Designing a nanobody against a DUF3168 domain-containing protein

How does a protein grip a surface that offers so many small side chains? This site, on a DUF3168 domain-containing protein from Pseudomonadota, is a helical face rich in alanine and serine, with a few phenylalanines, bordered by loops carrying prolines and acidic residues. A binder has to cover its nonpolar patches while satisfying the polar groups between them.

Here is the target: MTNASFALQSAVFAALCADETMQSLVGVPPRLYDAVPPNPVFPYAVLGDGSETNAGTATEESSEHILTLTAWSQNGGHAESKSIADAIRFRLNNATLSLDGHALVDLRFVDCDYARQTDGETYSAKLRFRAVTEPI

And here is the starting nanobody: EVQLAESGGGLVEPGGSLRLSCAASGRTISTYFMGWGRQAPGKQRELVATITNSGSAYYVDSVKGRFTISRDNAKNTVYLQMNSLKPEDTAVYYCNAFRYGFYYPIDDSWGQGTQVTVSS

Every structure and every verdict on binding comes from computation, not measurement. Nanobody positions are numbered sequentially along the chain.

At the outset, the binder's CDR1 and CDR2 loops lie against the helix around target A14, CDR3 reaches toward target F6 and P37, and the framework covers target P29. Each candidate is built from the best design so far, the reference, and compared with it. Substitutions are always in the binder.

Candidate 1. We begin with Y to H at position 58, in CDR2, and I to T at 106, in CDR3. Y58 rests on target A14, A15 and L97 and hydrogen-bonds to the backbone of target S98, while I106 has no lasting contact. The pair scores below the reference and is dropped. H58 touches target A11, A14 and A15 but loses L97 and the hydrogen bond. Its shorter reach is a plausible cause, though the substitutions are not separated.

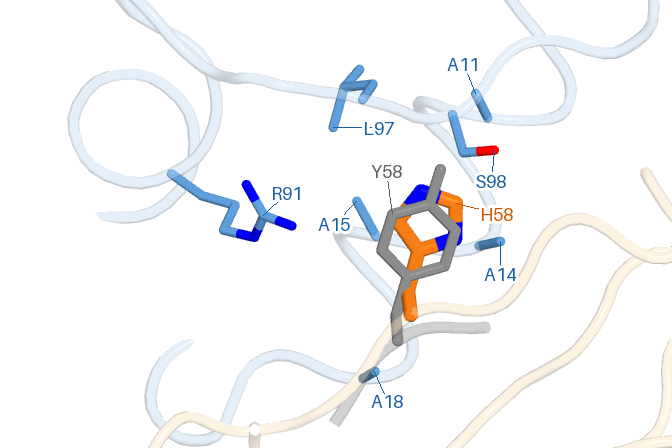
Y to H at 58 near target A14, A15, L97 and S98, with the old side chain gray, the new one orange and the target's residues blue. The close-ups each come from a single predicted structure, whose polar contacts are dashed; only those that persist from model to model count as bonds in the text.

Candidate 2. Next come Y to W at 100, G to Y at 101 and Y to W at 103, all in CDR3. Y100 lies against target F6, Q9 and F13, G101 grazes the region around target D34, and Y103 meets target Y33. This is predicted to be very harmful. No reliable binding arrangement emerges, perhaps because the loop cannot accommodate so much added bulk.

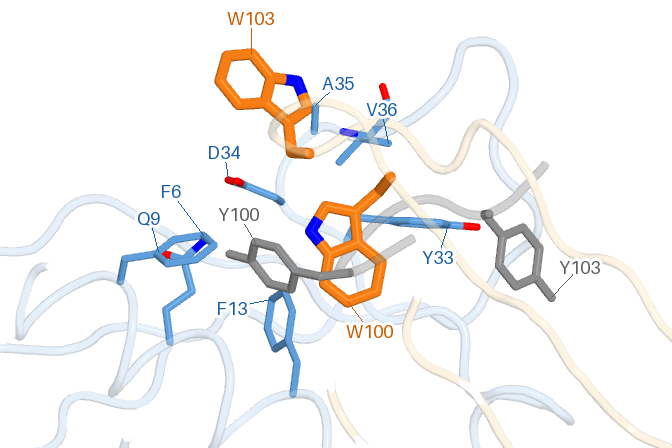
Y to W at 100 and 103, overlaid on the earlier design's pose, near target F6, Q9, F13 and Y33.

Candidate 3. In CDR1, we try F to L at position 33, where the ring sits on target S10 and A14. Predicted affinity is higher, and this becomes the reference. L33 keeps A14 and gives up S10, which the binder's Y100 now touches. A smaller hydrophobic side chain may let its neighbours settle more comfortably against the helix.

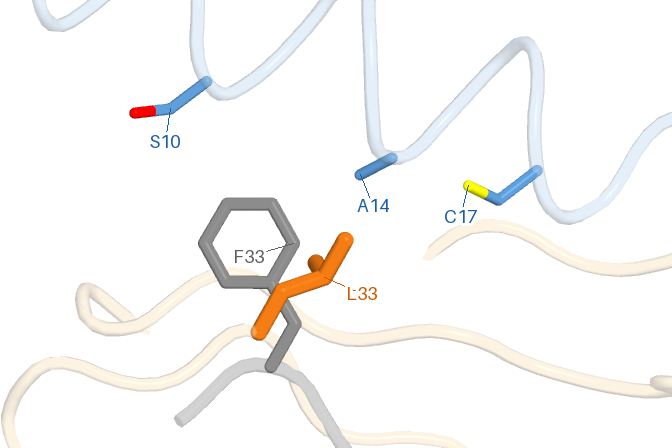
F to L at 33, with target S10, A14 and C17.

Candidate 4. Now take Y to R at 59, a CDR2 position that only brushes target A18. The substitution is predicted to be harmful, so tyrosine stays. Arginine makes the same faint contact, and other binder residues even gain some, including L33 with target F13. The contacts do not explain the decline.

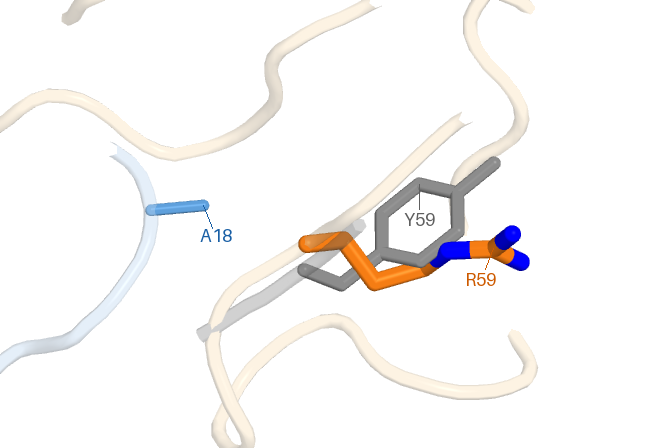
Y to R at 59, beside target A18.

Candidate 5. Here the substitution is Y to V at 58, replacing the ring that spans target A14, A15 and L97 and bonds to the S98 backbone. It scores far below the reference, and the complex cannot be placed with confidence. Valine is short and has no hydroxyl, so it presumably cannot bridge the helix and the neighbouring loop.

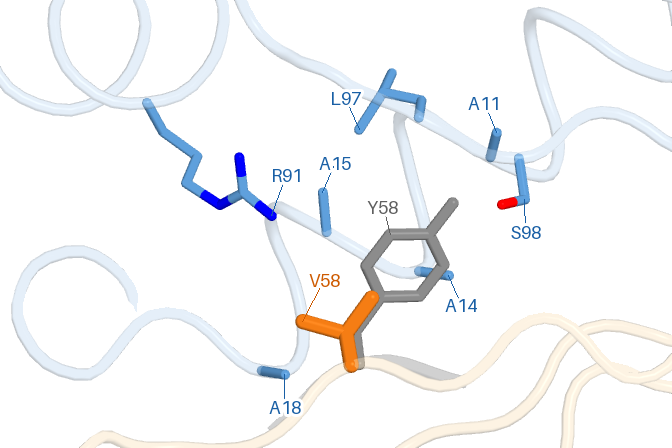
Y to V at 58, with target A14, A15, L97 and S98.

Candidate 6. We combine G to Q at 101 with D to E at 107, both in CDR3. G101 skims target D34 and A35, and D107 has no regular partner. The pair is predicted to be tolerated, scoring about level, and the reference stands. Q101 reaches target F13 and Y33 and hydrogen-bonds to the backbone of target L32, while E107 stays unengaged. There seems to be room at 101, but extra contacts need not bring a gain.

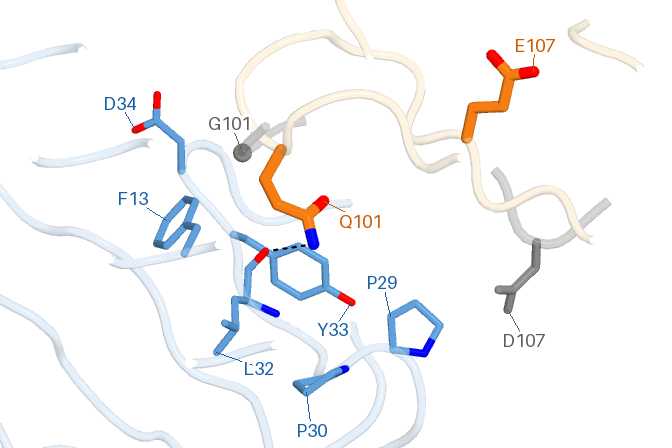
G to Q at 101 and D to E at 107, with target F13, P29, L32 and Y33.

Candidate 7. This one has L to F at 33, Y to F at 100 and F to Y at 102. In the reference, L33 touches target A14, Y100 lies on target S10 and F13 and hydrogen-bonds to the S10 backbone, and F102 grazes target A35. Predicted affinity is much lower. F33 returns to S10 and A14, F100 sits on target F13 and L32 without the hydrogen bond, and Y102 finds no steady partner. The binder's T50 also loses its hold on target A14, C17 and A18. Phenylalanine at 33 has already compared poorly with leucine, but the wider disruption could involve any of these substitutions.

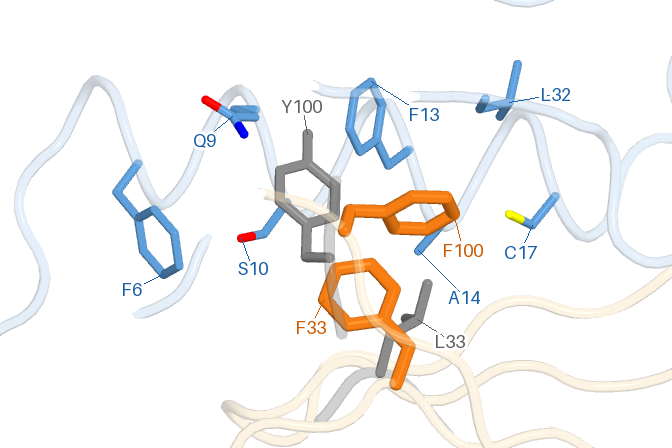
Y to F at 100 and L to F at 33, with target S10, F13, A14 and L32.

Candidate 8. Within CDR3, we make Y to V at 100, F to A at 102 and Y to D at 103. Y100 holds target S10 and F13, F102 is just within reach of target A35, and Y103 now lies along target V36, P37 and P38. The set is predicted to be advantageous and is carried forward. V100 touches target Q9, A102 brushes target D34, and D103 has no persistent contact. Shedding aromatic bulk may help the loop fit, although no single substitution can take the credit.

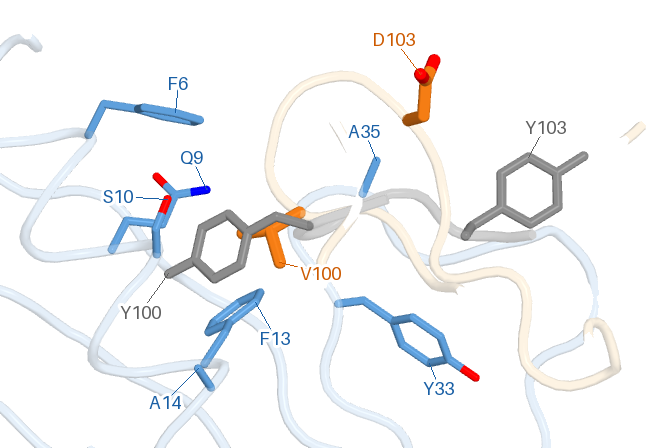
Y to V at 100 and Y to D at 103, with target Q9, S10, F13 and A35.

Candidate 9. We turn to G to L at 101 and I to P at 106. The glycine is marginally in touch with target Q9 and D34, and the isoleucine has no stable contact. This scores above the reference and replaces it. L101 settles against target F6 and D34, while P106 remains off the target. Leucine may usefully cover the F6 ring, and proline may stiffen CDR3. Either or both could account for the gain.

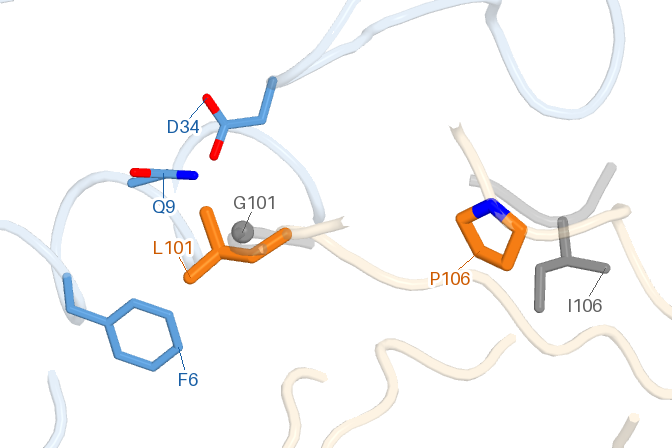
G to L at 101 and I to P at 106, with target F6, Q9 and D34.

Candidate 10. At the base of CDR3, we try N to D at 96, a residue that only grazes target P29. This is predicted to be severely damaging. D96 grazes the same proline, but the binder's D108 loses target P29 and its W110 loses target V28. Since the shape hardly changes, the likely trouble is a negative charge beside a nonpolar patch.

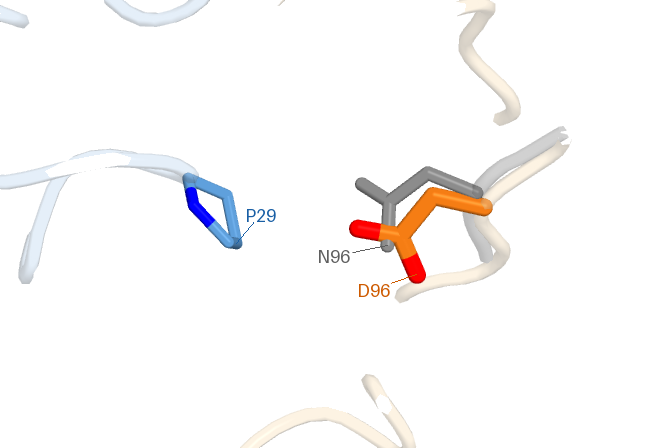
N to D at 96, beside target P29.

Candidate 11. Consider Y to I at 58, L to K at 101 and D to Y at 108. Y58 links target A11, A14 and A15 to L97 and S98, L101 covers target F6 and D34, and D108 rests on target P29. Predicted affinity is far lower, with no trustworthy model of the complex. Isoleucine shares valine's shortcomings at 58 and might be enough to explain this, but the other substitutions could contribute.

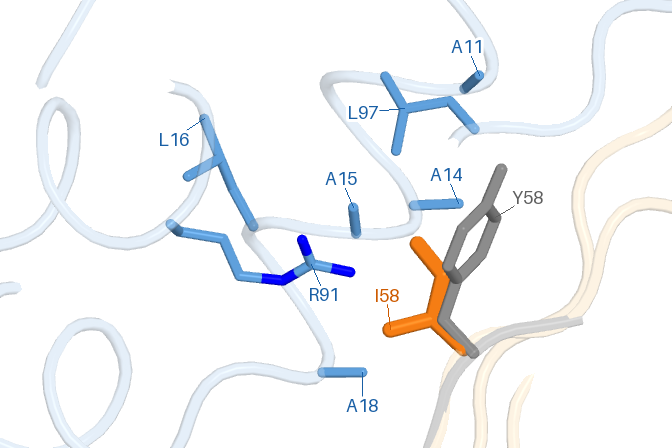
Y to I at 58, overlaid on the earlier design's pose, with target A11, A14, A15 and L97.

Candidate 12. We pair L to R at 33 with V to N at 100. L33 now leans on target F13, and V100 sits loosely near target Q9, S10, F13 and D34. The combination is predicted to be strongly harmful, leaving the binder's placement uncertain. Both substitutions put polar groups near F13, and burying them could be costly, especially the charged arginine.

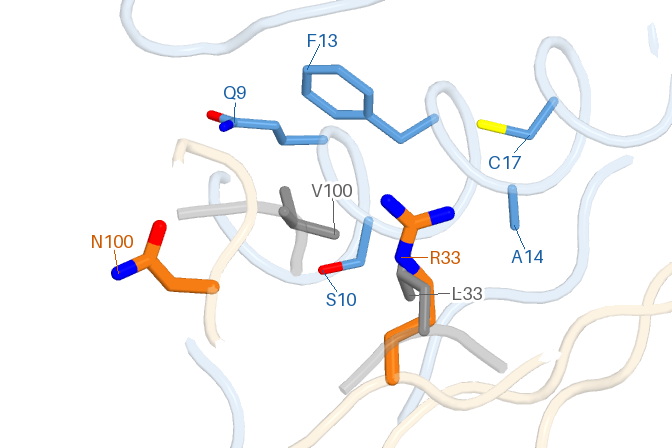
L to R at 33 and V to N at 100, with target Q9, S10, F13 and A14.

Candidate 13. Here we have Y to R at 59, L to F at 101 and Y to F at 104. The old residues lie, respectively, at the edge of target A18, on target F6 and D34, and on target P38. The candidate scores far below the reference. R59 still brushes A18, F101 keeps F6 but trades D34 for Q9 and S10, and F104 loses P38. Arginine at 59 was unfavourable alone, and the shifted CDR3 contacts may add to that cost.

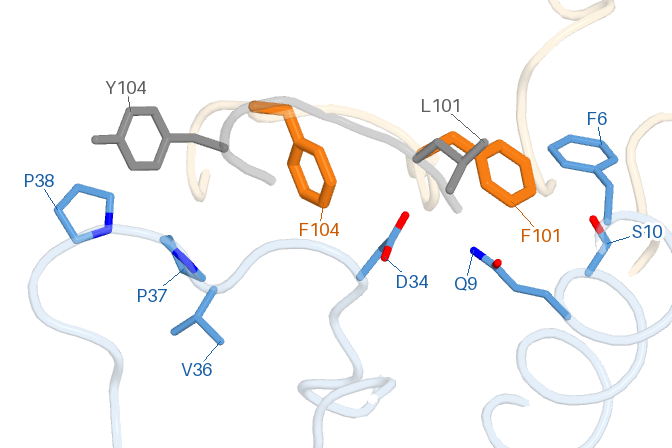
L to F at 101 and Y to F at 104, with target F6, S10, D34 and P38.

Candidate 14. Now come T to V at 50, in CDR2, and L to I at 101. T50 sits on target A14, C17 and A18 and hydrogen-bonds to the A14 backbone, while L101 touches target F6 and D34. Predicted affinity is lower. V50 keeps the packing but cannot make the bond, and I101 retains only F6. The binder's T52 and S56 also lose packing against target S10 and S98, respectively. The missing hydroxyl and the altered branching are both plausible causes.

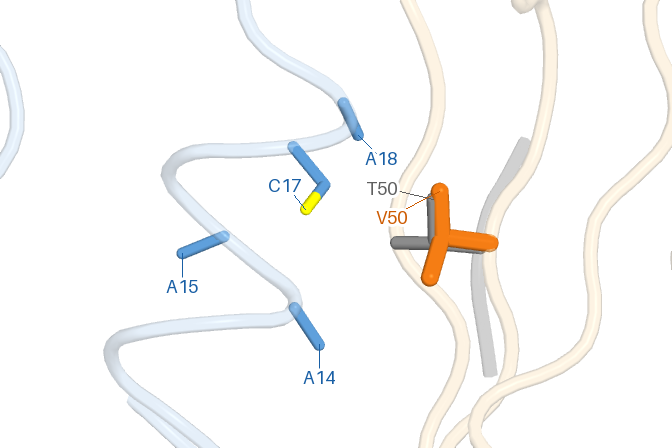
T to V at 50, with target A14, C17 and A18.

Candidate 15. We try L to Y at 33, replacing the leucine that meets target F13. This is predicted to be highly damaging. Y33 in the binder touches target S10, F13 and A14 and hydrogen-bonds to both the side chain and backbone of S10. However, binder L47, T50 and T52 lose packing against target C17, A14 and S10, respectively. The larger ring may prop its neighbours away from the helix, which would also fit leucine's advantage over phenylalanine.

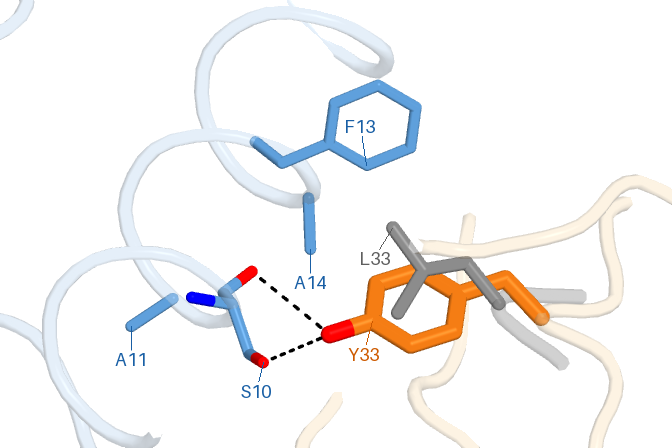
L to Y at 33, with target S10, F13 and A14.

Candidate 16. In CDR3, we make V to Y at 100, L to D at 101 and A to I at 102. V100 loosely borders target Q9, S10, F13 and D34, L101 lies on target F6 and D34, and A102 skims target A35. It scores far below the reference, and no dependable pose appears. Aspartate at 101 would remove hydrophobic cover and could repel target D34, while the bulkier neighbours may crowd the loop.

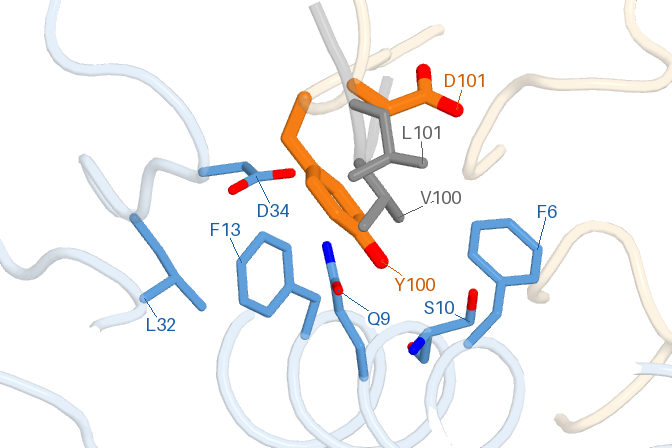
V to Y at 100 and L to D at 101, overlaid on the earlier design's pose, with target F6, Q9, F13 and D34.

Candidate 17. We take Y to W at 58, where tyrosine contacts target A11, A14, A15 and L97 and bonds to the S98 backbone. The substitution is predicted to be very harmful, and the binder has no convincing position on the target. A large aromatic ring is apparently not enough. Like histidine, valine and isoleucine, tryptophan lacks tyrosine's shape and terminal hydroxyl.

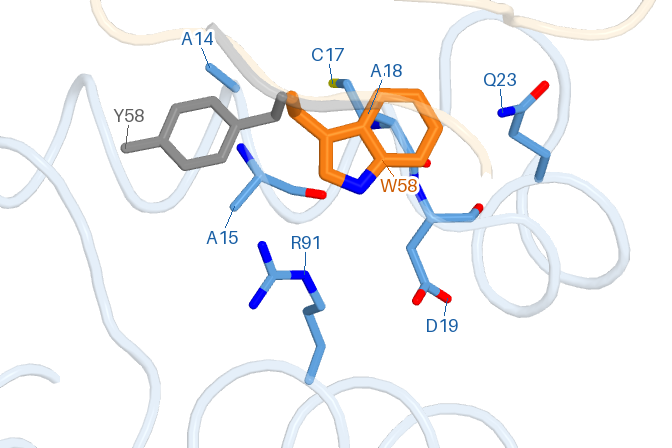
Y to W at 58, overlaid on the earlier design's pose, with target A14, A15, C17 and A18.

The best design overall is candidate 9, which carries L33, V100, L101, A102, D103 and P106. It scores far above the starting nanobody, and its interface is modelled with confidence.

Its sequence is: EVQLAESGGGLVEPGGSLRLSCAASGRTISTYLMGWGRQAPGKQRELVATITNSGSAYYVDSVKGRFTISRDNAKNTVYLQMNSLKPEDTAVYYCNAFRVLADYPPDDSWGQGTQVTVSS

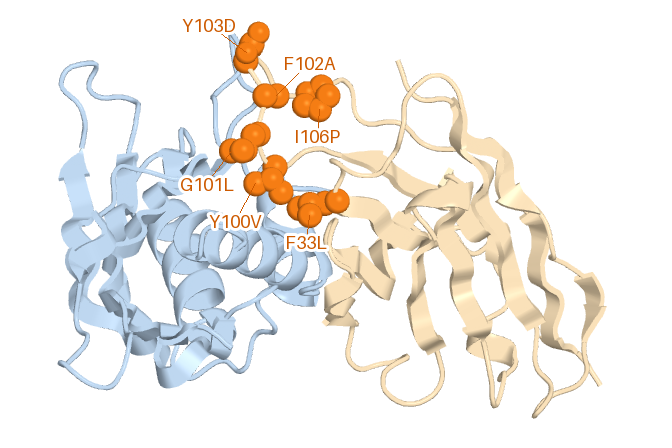
The whole final complex, with the target pale blue, the binder pale orange and side chains that differ from the start shown as orange spheres.

So what does this target want? The predictions favor tyrosine at binder position 58, linking the alanine-rich helix to target L97 and the S98 backbone. They favor leucine at 33 against target F13 and, less conclusively, threonine at 50, whose hydroxyl bonds to the A14 backbone. In CDR3, they favor small residues at 100 and 102 with leucine at 101 over target F6, though that evidence comes from combined substitutions. Binder L47, F98 and W110 provide hydrophobic cover for target C17, V28 and P29, and Y104 and P105 meet target P38 and P37. Of these, only 104 is ever varied.

The predictions argue against aromatic rings at 33, replacing Y58, arginine at 59 and a negative charge at 96. More tentatively, they discourage charge at 101 and a CDR3 crowded with large rings. Above all, they favor side chains that fit without displacing their neighbours, even over ones that make more contacts themselves.